# A Helical Miniprotein Against Streptococcal BlpT

A tyrosine sits in a loop near the end of the streptococcal BlpT protein, between a leucine and a glycine. Beside this loop, a helix studded with isoleucines and charged side chains completes the site for an 83-residue binder. All structures and binding effects here are computed, not measured.

Target sequence: MKEIQKEAYSLINELYIVFQGMSQPVHYDTLKFQENIQEILTVLKNSKSVDNVLLIALEKFYQRTSRLIGISSLEVSEELKKAWRRYDQFHYRQVKPNLKLYGPVGML

Starting binder: SNFMSPEEYKEYLELLVLFANFFRSLKREARRAAKNGTPAQKAKIADFLERFIEYLKNPAGPNFSPEAIERFIKTLKKLLSKL

Co-folded model of the target and the binder:
Amino acid sequence: MKEIQKEAYSLINELYIVFQGMSQPVHYDTLKFQENIQEILTVLKNSKSVDNVLLIALEKFYQRTSRLIGISSLEVSEELKKAWRRYDQFHYRQVKPNLKLYGPVGML
Amino acid sequence: SNFMSPEEYKEYLELLVLFANFFRSLKREARRAAKNGTPAQKAKIADFLERFIEYLKNPAGPNFSPEAIERFIKTLKKLLSKL
């Protein structure tokens, strides 16, 4: 449990460091990317346990950030792509399997 | 038997809205890229669609019904085929 929080924090912080090292114009998508990272790092720092509320927060972060990397105007360097894929693999292995979500996906 | 605390239920509903908006945006951007996209824009969206299809196939992900997941994957594959 504690290890999941530590690994999530480490991978997301690495993503942030790579993002900060990039030179690209500040615009809506860069601000949202920074906001998403800052928000989830705060949640991880303040969370006392790996519960479903934390796992949902990580899933929300994943979906928001995936959209920014995949389909927004955000410039995505190879280094940012690699850092995101490391988090993506962790999310796939350690976050997604532990989510307890039910719902009609057909609502989309 | 879906027993969620009120806090979990609120967060779950927010995630559903986020997912719906994300899926709608993805469909819109994929259709736009298919119609008007440069080769680089098409490649970016195609790569994302392929990764997201794999994400949805993971049975340990969000606990959606198999039928709903199949519908999402069919939609994404159709979009991918047009790129």

Each trial mutates the template, the best binder so far. Mutated residues always belong to the binder, and their contact partners to the target.

## The first helix and the Tyr102 loop

Trial 1 combines Glu14 to Ala, Leu16 to Asp and Phe23 to Lys. Glu14 forms a salt bridge with target Lys60, Leu16 grazes Leu108, and Phe23 has no steady partner. Carrying these mutations, the binder is predicted to attach less firmly. The salt bridge disappears, and the two new charges find no counterpart, either of which could be costly.

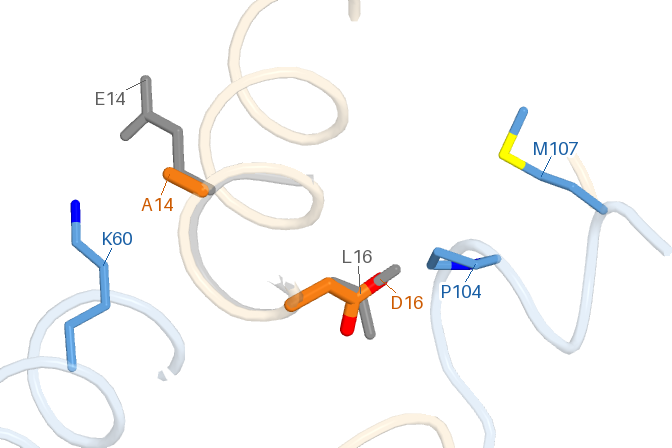
Leu16 to Asp and Glu14 to Ala near target Lys60, Pro104 and Met107, with old side chains gray, new ones orange and target residues blue. Each close-up shows one of several predicted models, with close polar atoms joined by dashes; the text counts only contacts that most of the models share.

Trial 2 makes Tyr12 to Arg, Ala20 to Gln and Phe64 to Leu. Only Tyr12 has steady contacts, lying against target Leu101, Tyr102 and Gly103. In the model, the set seems unfavorable to binding. Gln20 and Leu64 reach target Leu108, and Arg12 hydrogen-bonds to the Lys100 backbone, but it leaves Tyr102 and Gly103. This loop may prefer a broad ring.

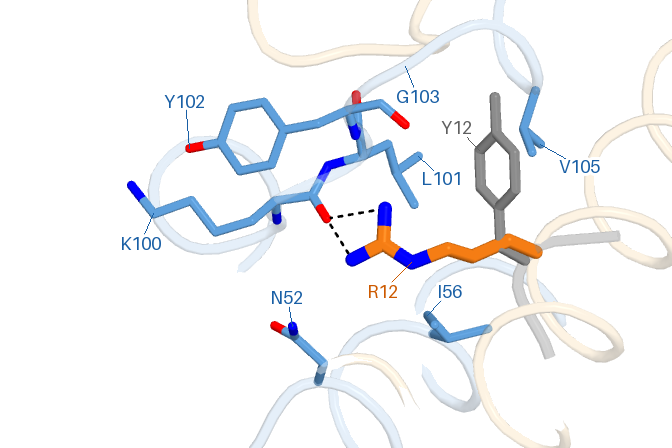
Tyr12 to Arg beside target Lys100, Leu101, Tyr102 and Gly103.

## The binder's loop and the charged rim

Trial 3 makes Ile45 to Asn, Asn58 to Pro and Ala60 to Val. The old residues rest on target Ile71, on Tyr92 and Lys96, and on Pro97, respectively. The computed verdict is that the set seems to help binding, and it becomes the template. All three positions lose contact, while binder Glu8 gains target Val53 and binder Lys44 gains Ile71. Proline may stiffen the loop, but the contacts do not clearly explain the improvement.

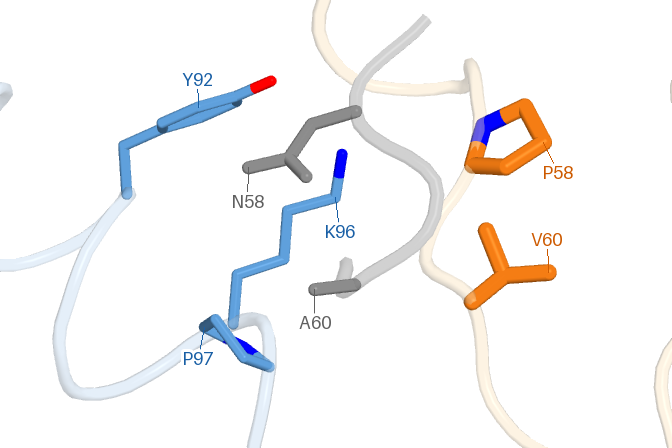
Asn58 to Pro and Ala60 to Val near target Tyr92, Lys96 and Pro97.

Trial 4 makes Glu11 to Ala, Ser25 to Glu and Glu29 to Lys. Glu11 lies on target Ile56 and pairs with Lys60, while Ser25 hydrogen-bonds to Arg67 and Glu29 forms a salt bridge with it. Relative to the template, the set is predicted to favor complex formation, and it is carried forward. Ala11 keeps the Ile56 contact, Glu25 takes over the salt bridge, and Lys29 brushes Ile71. The relocated acid may meet Arg67 more comfortably, though no mutation can be credited alone.

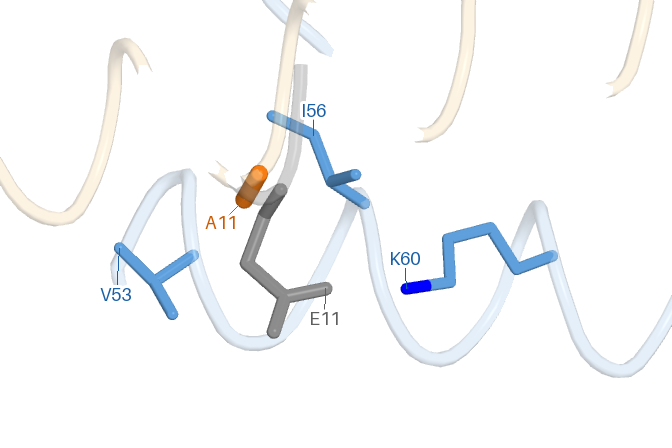
Glu11 to Ala facing target Val53, Ile56 and Lys60.

## Along the target helix

Trial 5 makes Glu8 to Asp, Val60 to Ala and Arg71 to Ile. Glu8 hydrogen-bonds to target Asn52 and touches Val53, Val60 now rests on Pro97, and Arg71 has no steady partner. On the prediction, this is a heavy loser for binding. No reliable complex emerges, so it is only a conjecture that aspartate is too short.

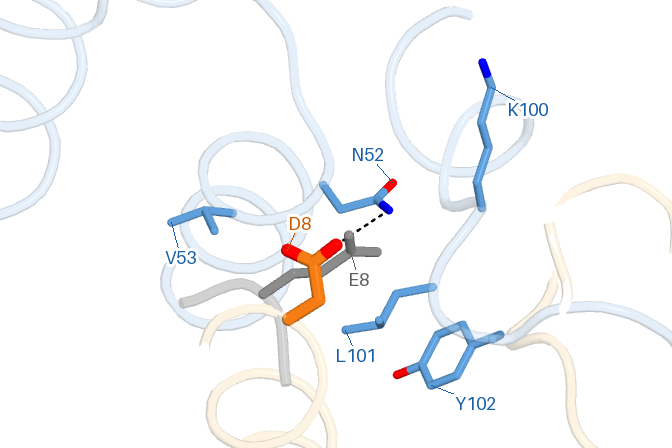
Glu8 to Asp near target Asn52, Val53 and Tyr102.

Trial 6 makes Ala11 to Val, Leu18 to Thr and Phe52 to Tyr. Ala11 touches target Ile56, Leu18 spans Lys60, Gln63 and Arg64, and Phe52 skims Gln63. If we introduce these, we expect looser binding. Val11 keeps Ile56 and Tyr52 hydrogen-bonds to Gln63, but Thr18 reaches only Arg64. Its new hydrogen bond there may not repay the lost coverage of the target's long side-chain stems.

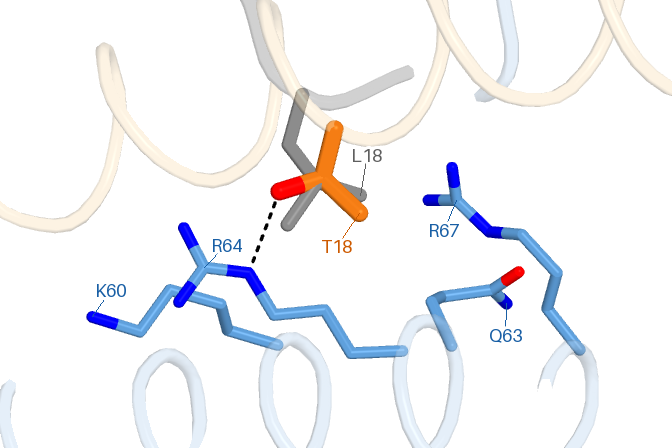
Leu18 to Thr against target Lys60, Gln63 and Arg64.

Trial 7 makes Leu16 to Val, Tyr55 to Leu and Asn63 to Gln. Leu16 has no steady contact, and Asn63 grazes target Lys100 and Leu101. Tyr55 hydrogen-bonds to Glu59 and His91, and packs against Tyr62 and Lys96. So mutated, the binder is predicted to attach far less firmly, with no dependable placement. Leucine offers neither ring nor hydroxyl, which makes it the likeliest cause.

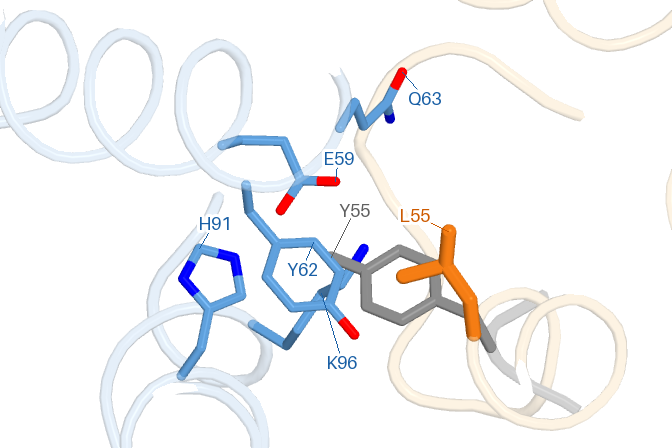
Tyr55 to Leu among target Glu59, Tyr62, His91 and Lys96.

Trial 8 makes Glu14 to Ala, Phe19 to Leu and Asn63 to Glu. These positions respectively pair with target Lys60, cover Glu59 and Gln63, and skim Leu101. The combination seems strongly unfavorable to modelled binding. Its arrangement is too uncertain to read, although removal of the Lys60 salt bridge again accompanies a decline.

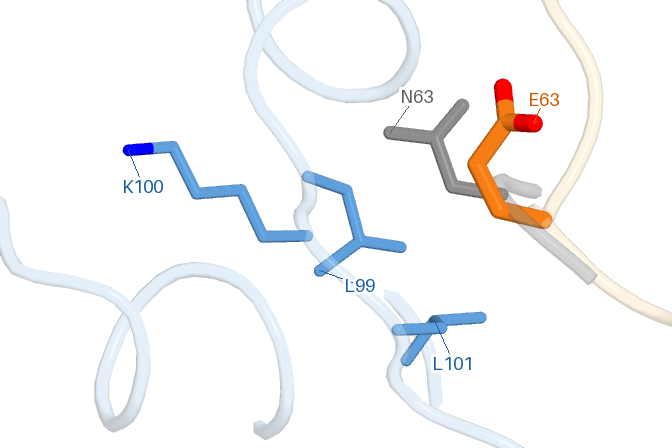
Asn63 to Glu near target Leu99, Lys100 and Leu101.

## Around Ile71 and Asn52

Trial 9 makes Lys44 to Arg, Phe48 to Met and Phe72 to Trp. Lys44 touches target Ile71 and bonds to the Ser72 backbone, Phe48 covers Arg67, Gly70 and Ile71, and Phe72 meets Leu108. By computation, the set seems to hurt binding. Arg44 adds backbone hydrogen bonds, but Met48 lets go of Arg67 and Gly70, and Trp72 loses Leu108. Glycine leaves a flat patch that probably suits a ring better.

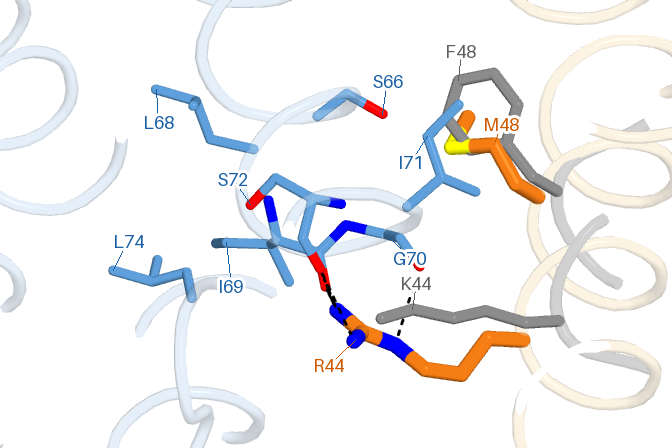
Lys44 to Arg and Phe48 to Met near target Ser66, Gly70, Ile71 and Ser72.

Trial 10 makes Glu8 to Gln, Gly61 to Asp and Ala68 to Leu. Glu8 bonds to target Asn52, Gly61 grazes Lys96, and Ala68 has no steady partner. Relative to the template, these are predicted to strongly disfavor complex formation. Gln8 loses the hydrogen bond, Asp61 only brushes Tyr102, and Leu68 gains nothing. Glutamine matches glutamate in length, so charge may matter at position 8.

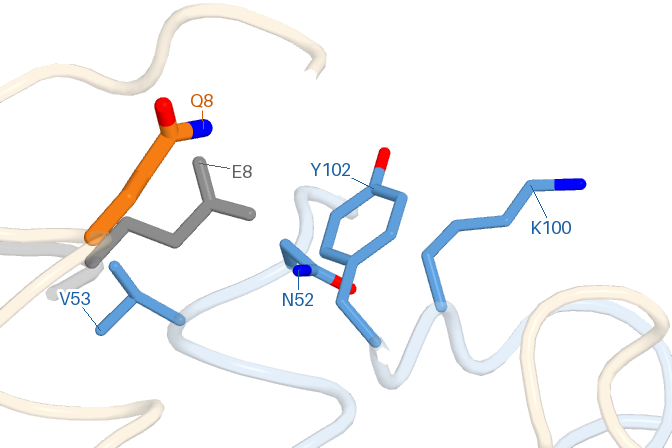
Glu8 to Gln near target Asn52, Val53 and Tyr102.

Trial 11 makes Leu18 to Phe, Lys44 to Glu and Phe52 to Leu. Leu18 spans target Lys60, Gln63 and Arg64, Lys44 holds Ile71 and Ser72, and Phe52 skims Gln63. The model marks this a loser for binding by a wide margin. Phe18 and Leu52 keep the same partners, but Glu44 loses the bond to Ser72, plausibly because a carboxylate cannot donate to a backbone carbonyl. Binder Glu8 also loses its bond to Asn52.

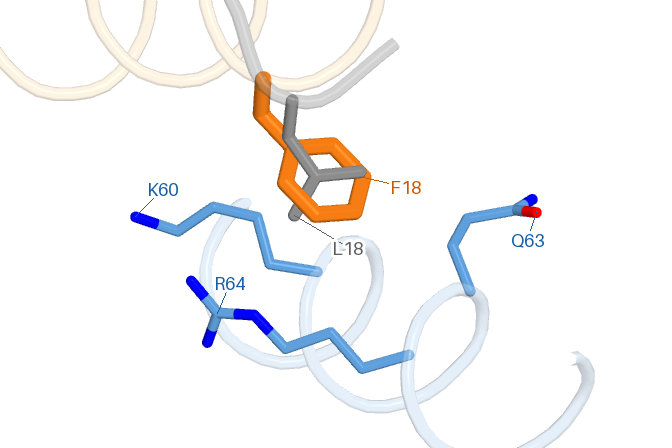
Leu18 to Phe against target Lys60, Gln63 and Arg64.

## The target's terminal loop and its neighbors

Trial 12 makes Asn2 to Ile, Tyr12 to Val and Glu14 to Trp. Asn2 has no steady partner, Tyr12 packs along the target's Tyr102 loop and bonds to its backbone, and Glu14 pairs with Lys60. If we introduce these, we expect much looser binding. No trustworthy complex forms, perhaps because a ring and a salt bridge are removed together.

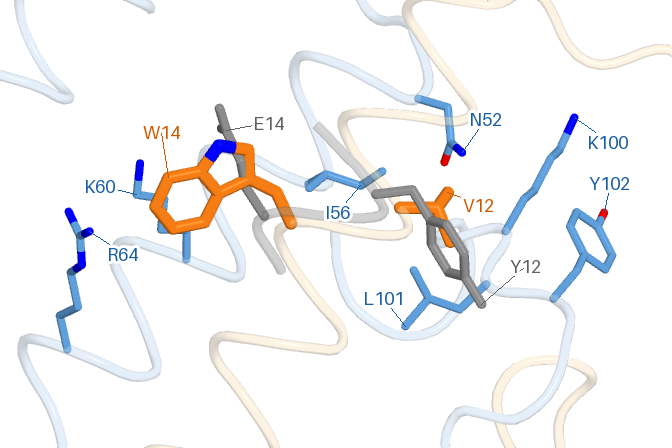
Tyr12 to Val and Glu14 to Trp near target Lys60, Leu101 and Tyr102.

Trial 13 makes Glu7 to Val, Gly61 to Glu and Ala68 to Thr. Glu7 touches target Val53, Gly61 grazes Lys96, and Ala68 lacks a partner. With these mutations, the binder is predicted to attach much less firmly. Val7 keeps Val53 and Thr68 reaches Leu108, but Glu61 finds nothing and binder Tyr12 slips off target Tyr102. An acid at 61 may be unwelcome, as in trial 10.

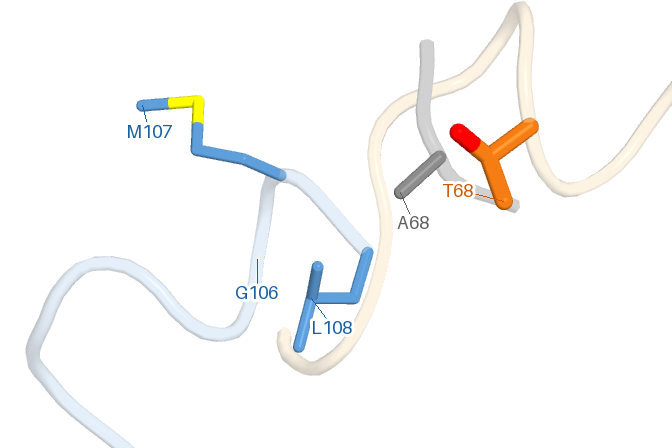
Ala68 to Thr near target Gly106, Met107 and Leu108.

## From Glu59 to the ends of the site

Trial 14 makes Ala11 to Gly, Tyr55 to Phe and Phe72 to Ile. Ala11 touches target Ile56, Tyr55 bonds to Glu59 and His91, and Phe72 meets Leu108. The set seems highly unfavorable to predicted binding. Phe55 still packs against Tyr62 and Lys96 but loses the hydrogen bonds, suggesting that the hydroxyl matters. Gly11 and Ile72 barely reach the target, and glycine may also weaken the helix.

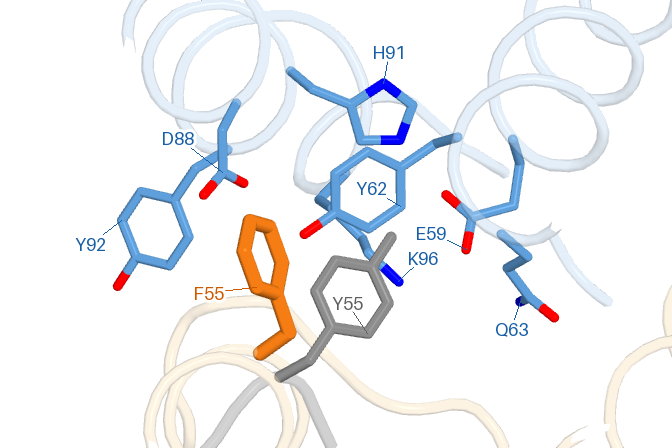
Tyr55 to Phe among target Glu59, Tyr62, His91 and Lys96.

Trial 15 makes Tyr55 to Lys, Asn63 to Arg and Phe72 to Tyr. Tyr55 nestles among target Glu59, Tyr62, His91 and Lys96, Asn63 skims Leu101, and Phe72 meets Leu108. The computed verdict is that these seem to hurt binding greatly. Arg63 lies on Leu101 and Tyr72 keeps Leu108, while Lys55 trades the tyrosine's whole network for a salt bridge with Asp88, apparently a poor exchange.

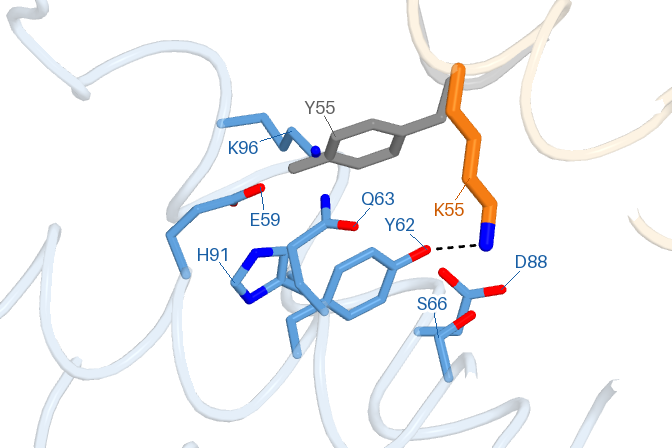
Tyr55 to Lys near target Glu59, Tyr62, Asp88 and His91.

Trial 16 makes Glu8 to Asp, Lys29 to Arg and Ala68 to Glu. Glu8 engages target Asn52 and Val53, Lys29 brushes Ile71, and Ala68 has no steady contact. Relative to the template, the set is predicted to sharply disfavor complex formation. Arg29 bonds to the Ile71 backbone, and Glu68 grazes Pro104. Asp8 retains Asn52 but loses Val53, and binder Tyr12 loses its bond to Tyr102. The shorter acid may pull the first helix out of place.

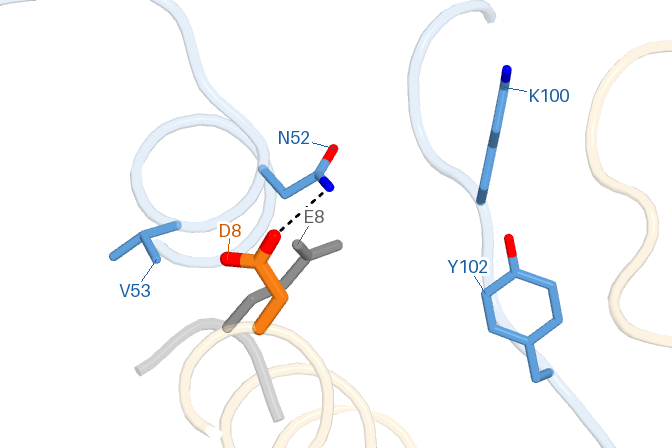
Glu8 to Asp beside target Asn52, Val53 and Tyr102.

Trial 17 makes Arg51 to Phe, Pro58 to Val and Gly61 to Pro. Arg51 and Pro58 have no steady partners, and Gly61 grazes target Lys96. The prediction makes this a big winner for binding, and it becomes the template. The binder shifts: Phe51 settles on target Tyr62 and Ser66, Pro61 lies against Leu99 and Leu101, and Val58 skims Tyr92 and Lys96. Binder Glu8 now also bonds to target Tyr102. New nonpolar packing and a stiffer loop probably contribute, though their shares are unknown.

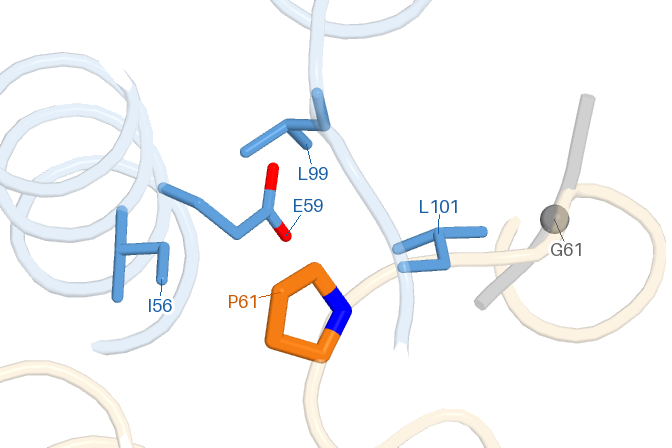
Gly61 to Pro near target Ile56, Glu59, Leu99 and Leu101, with the old binder laid onto the new pose.

## The whole interface

The best design carries the mutations of trials 3, 4 and 17, with Val replacing the earlier Pro58. Its interface is confidently modelled, and it is predicted to bind far better than the starting design.

Final binder: SNFMSPEEYKAYLELLVLFANFFRELKRKARRAAKNGTPAQKAKNADFLEFFIEYLKVPVPPNFSPEAIERFIKTLKKLLSKL

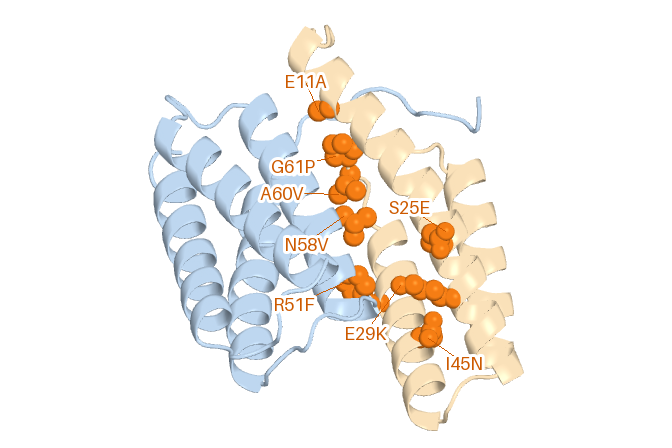
The final complex, with the target pale blue, the binder pale orange and side chains that differ from the start as orange spheres.

Because mutations came in groups, single-position preferences remain inferences. The predictions favor aromatic rings on the binder: Tyr12 against target Tyr102, Phe48 over Gly70 and Ile71, Phe51 on Tyr62, and Tyr55 with its hydroxyl available to Glu59. They also favor binder Pro61 against the target's loop leucines, Leu18 on the stem of Arg64, and a small alanine at 11. Among the binder's charges, they favor Glu8 for target Asn52 and Tyr102, Glu14 for Lys60, and Lys44 for the Ser72 backbone.

The predictions disfavor replacing binder Tyr12 or Tyr55, shortening or neutralizing Glu8, removing Glu14, and placing acids at 44 or 61. On this target, an extra hydrogen bond or salt bridge seldom appears to make up for lost packing.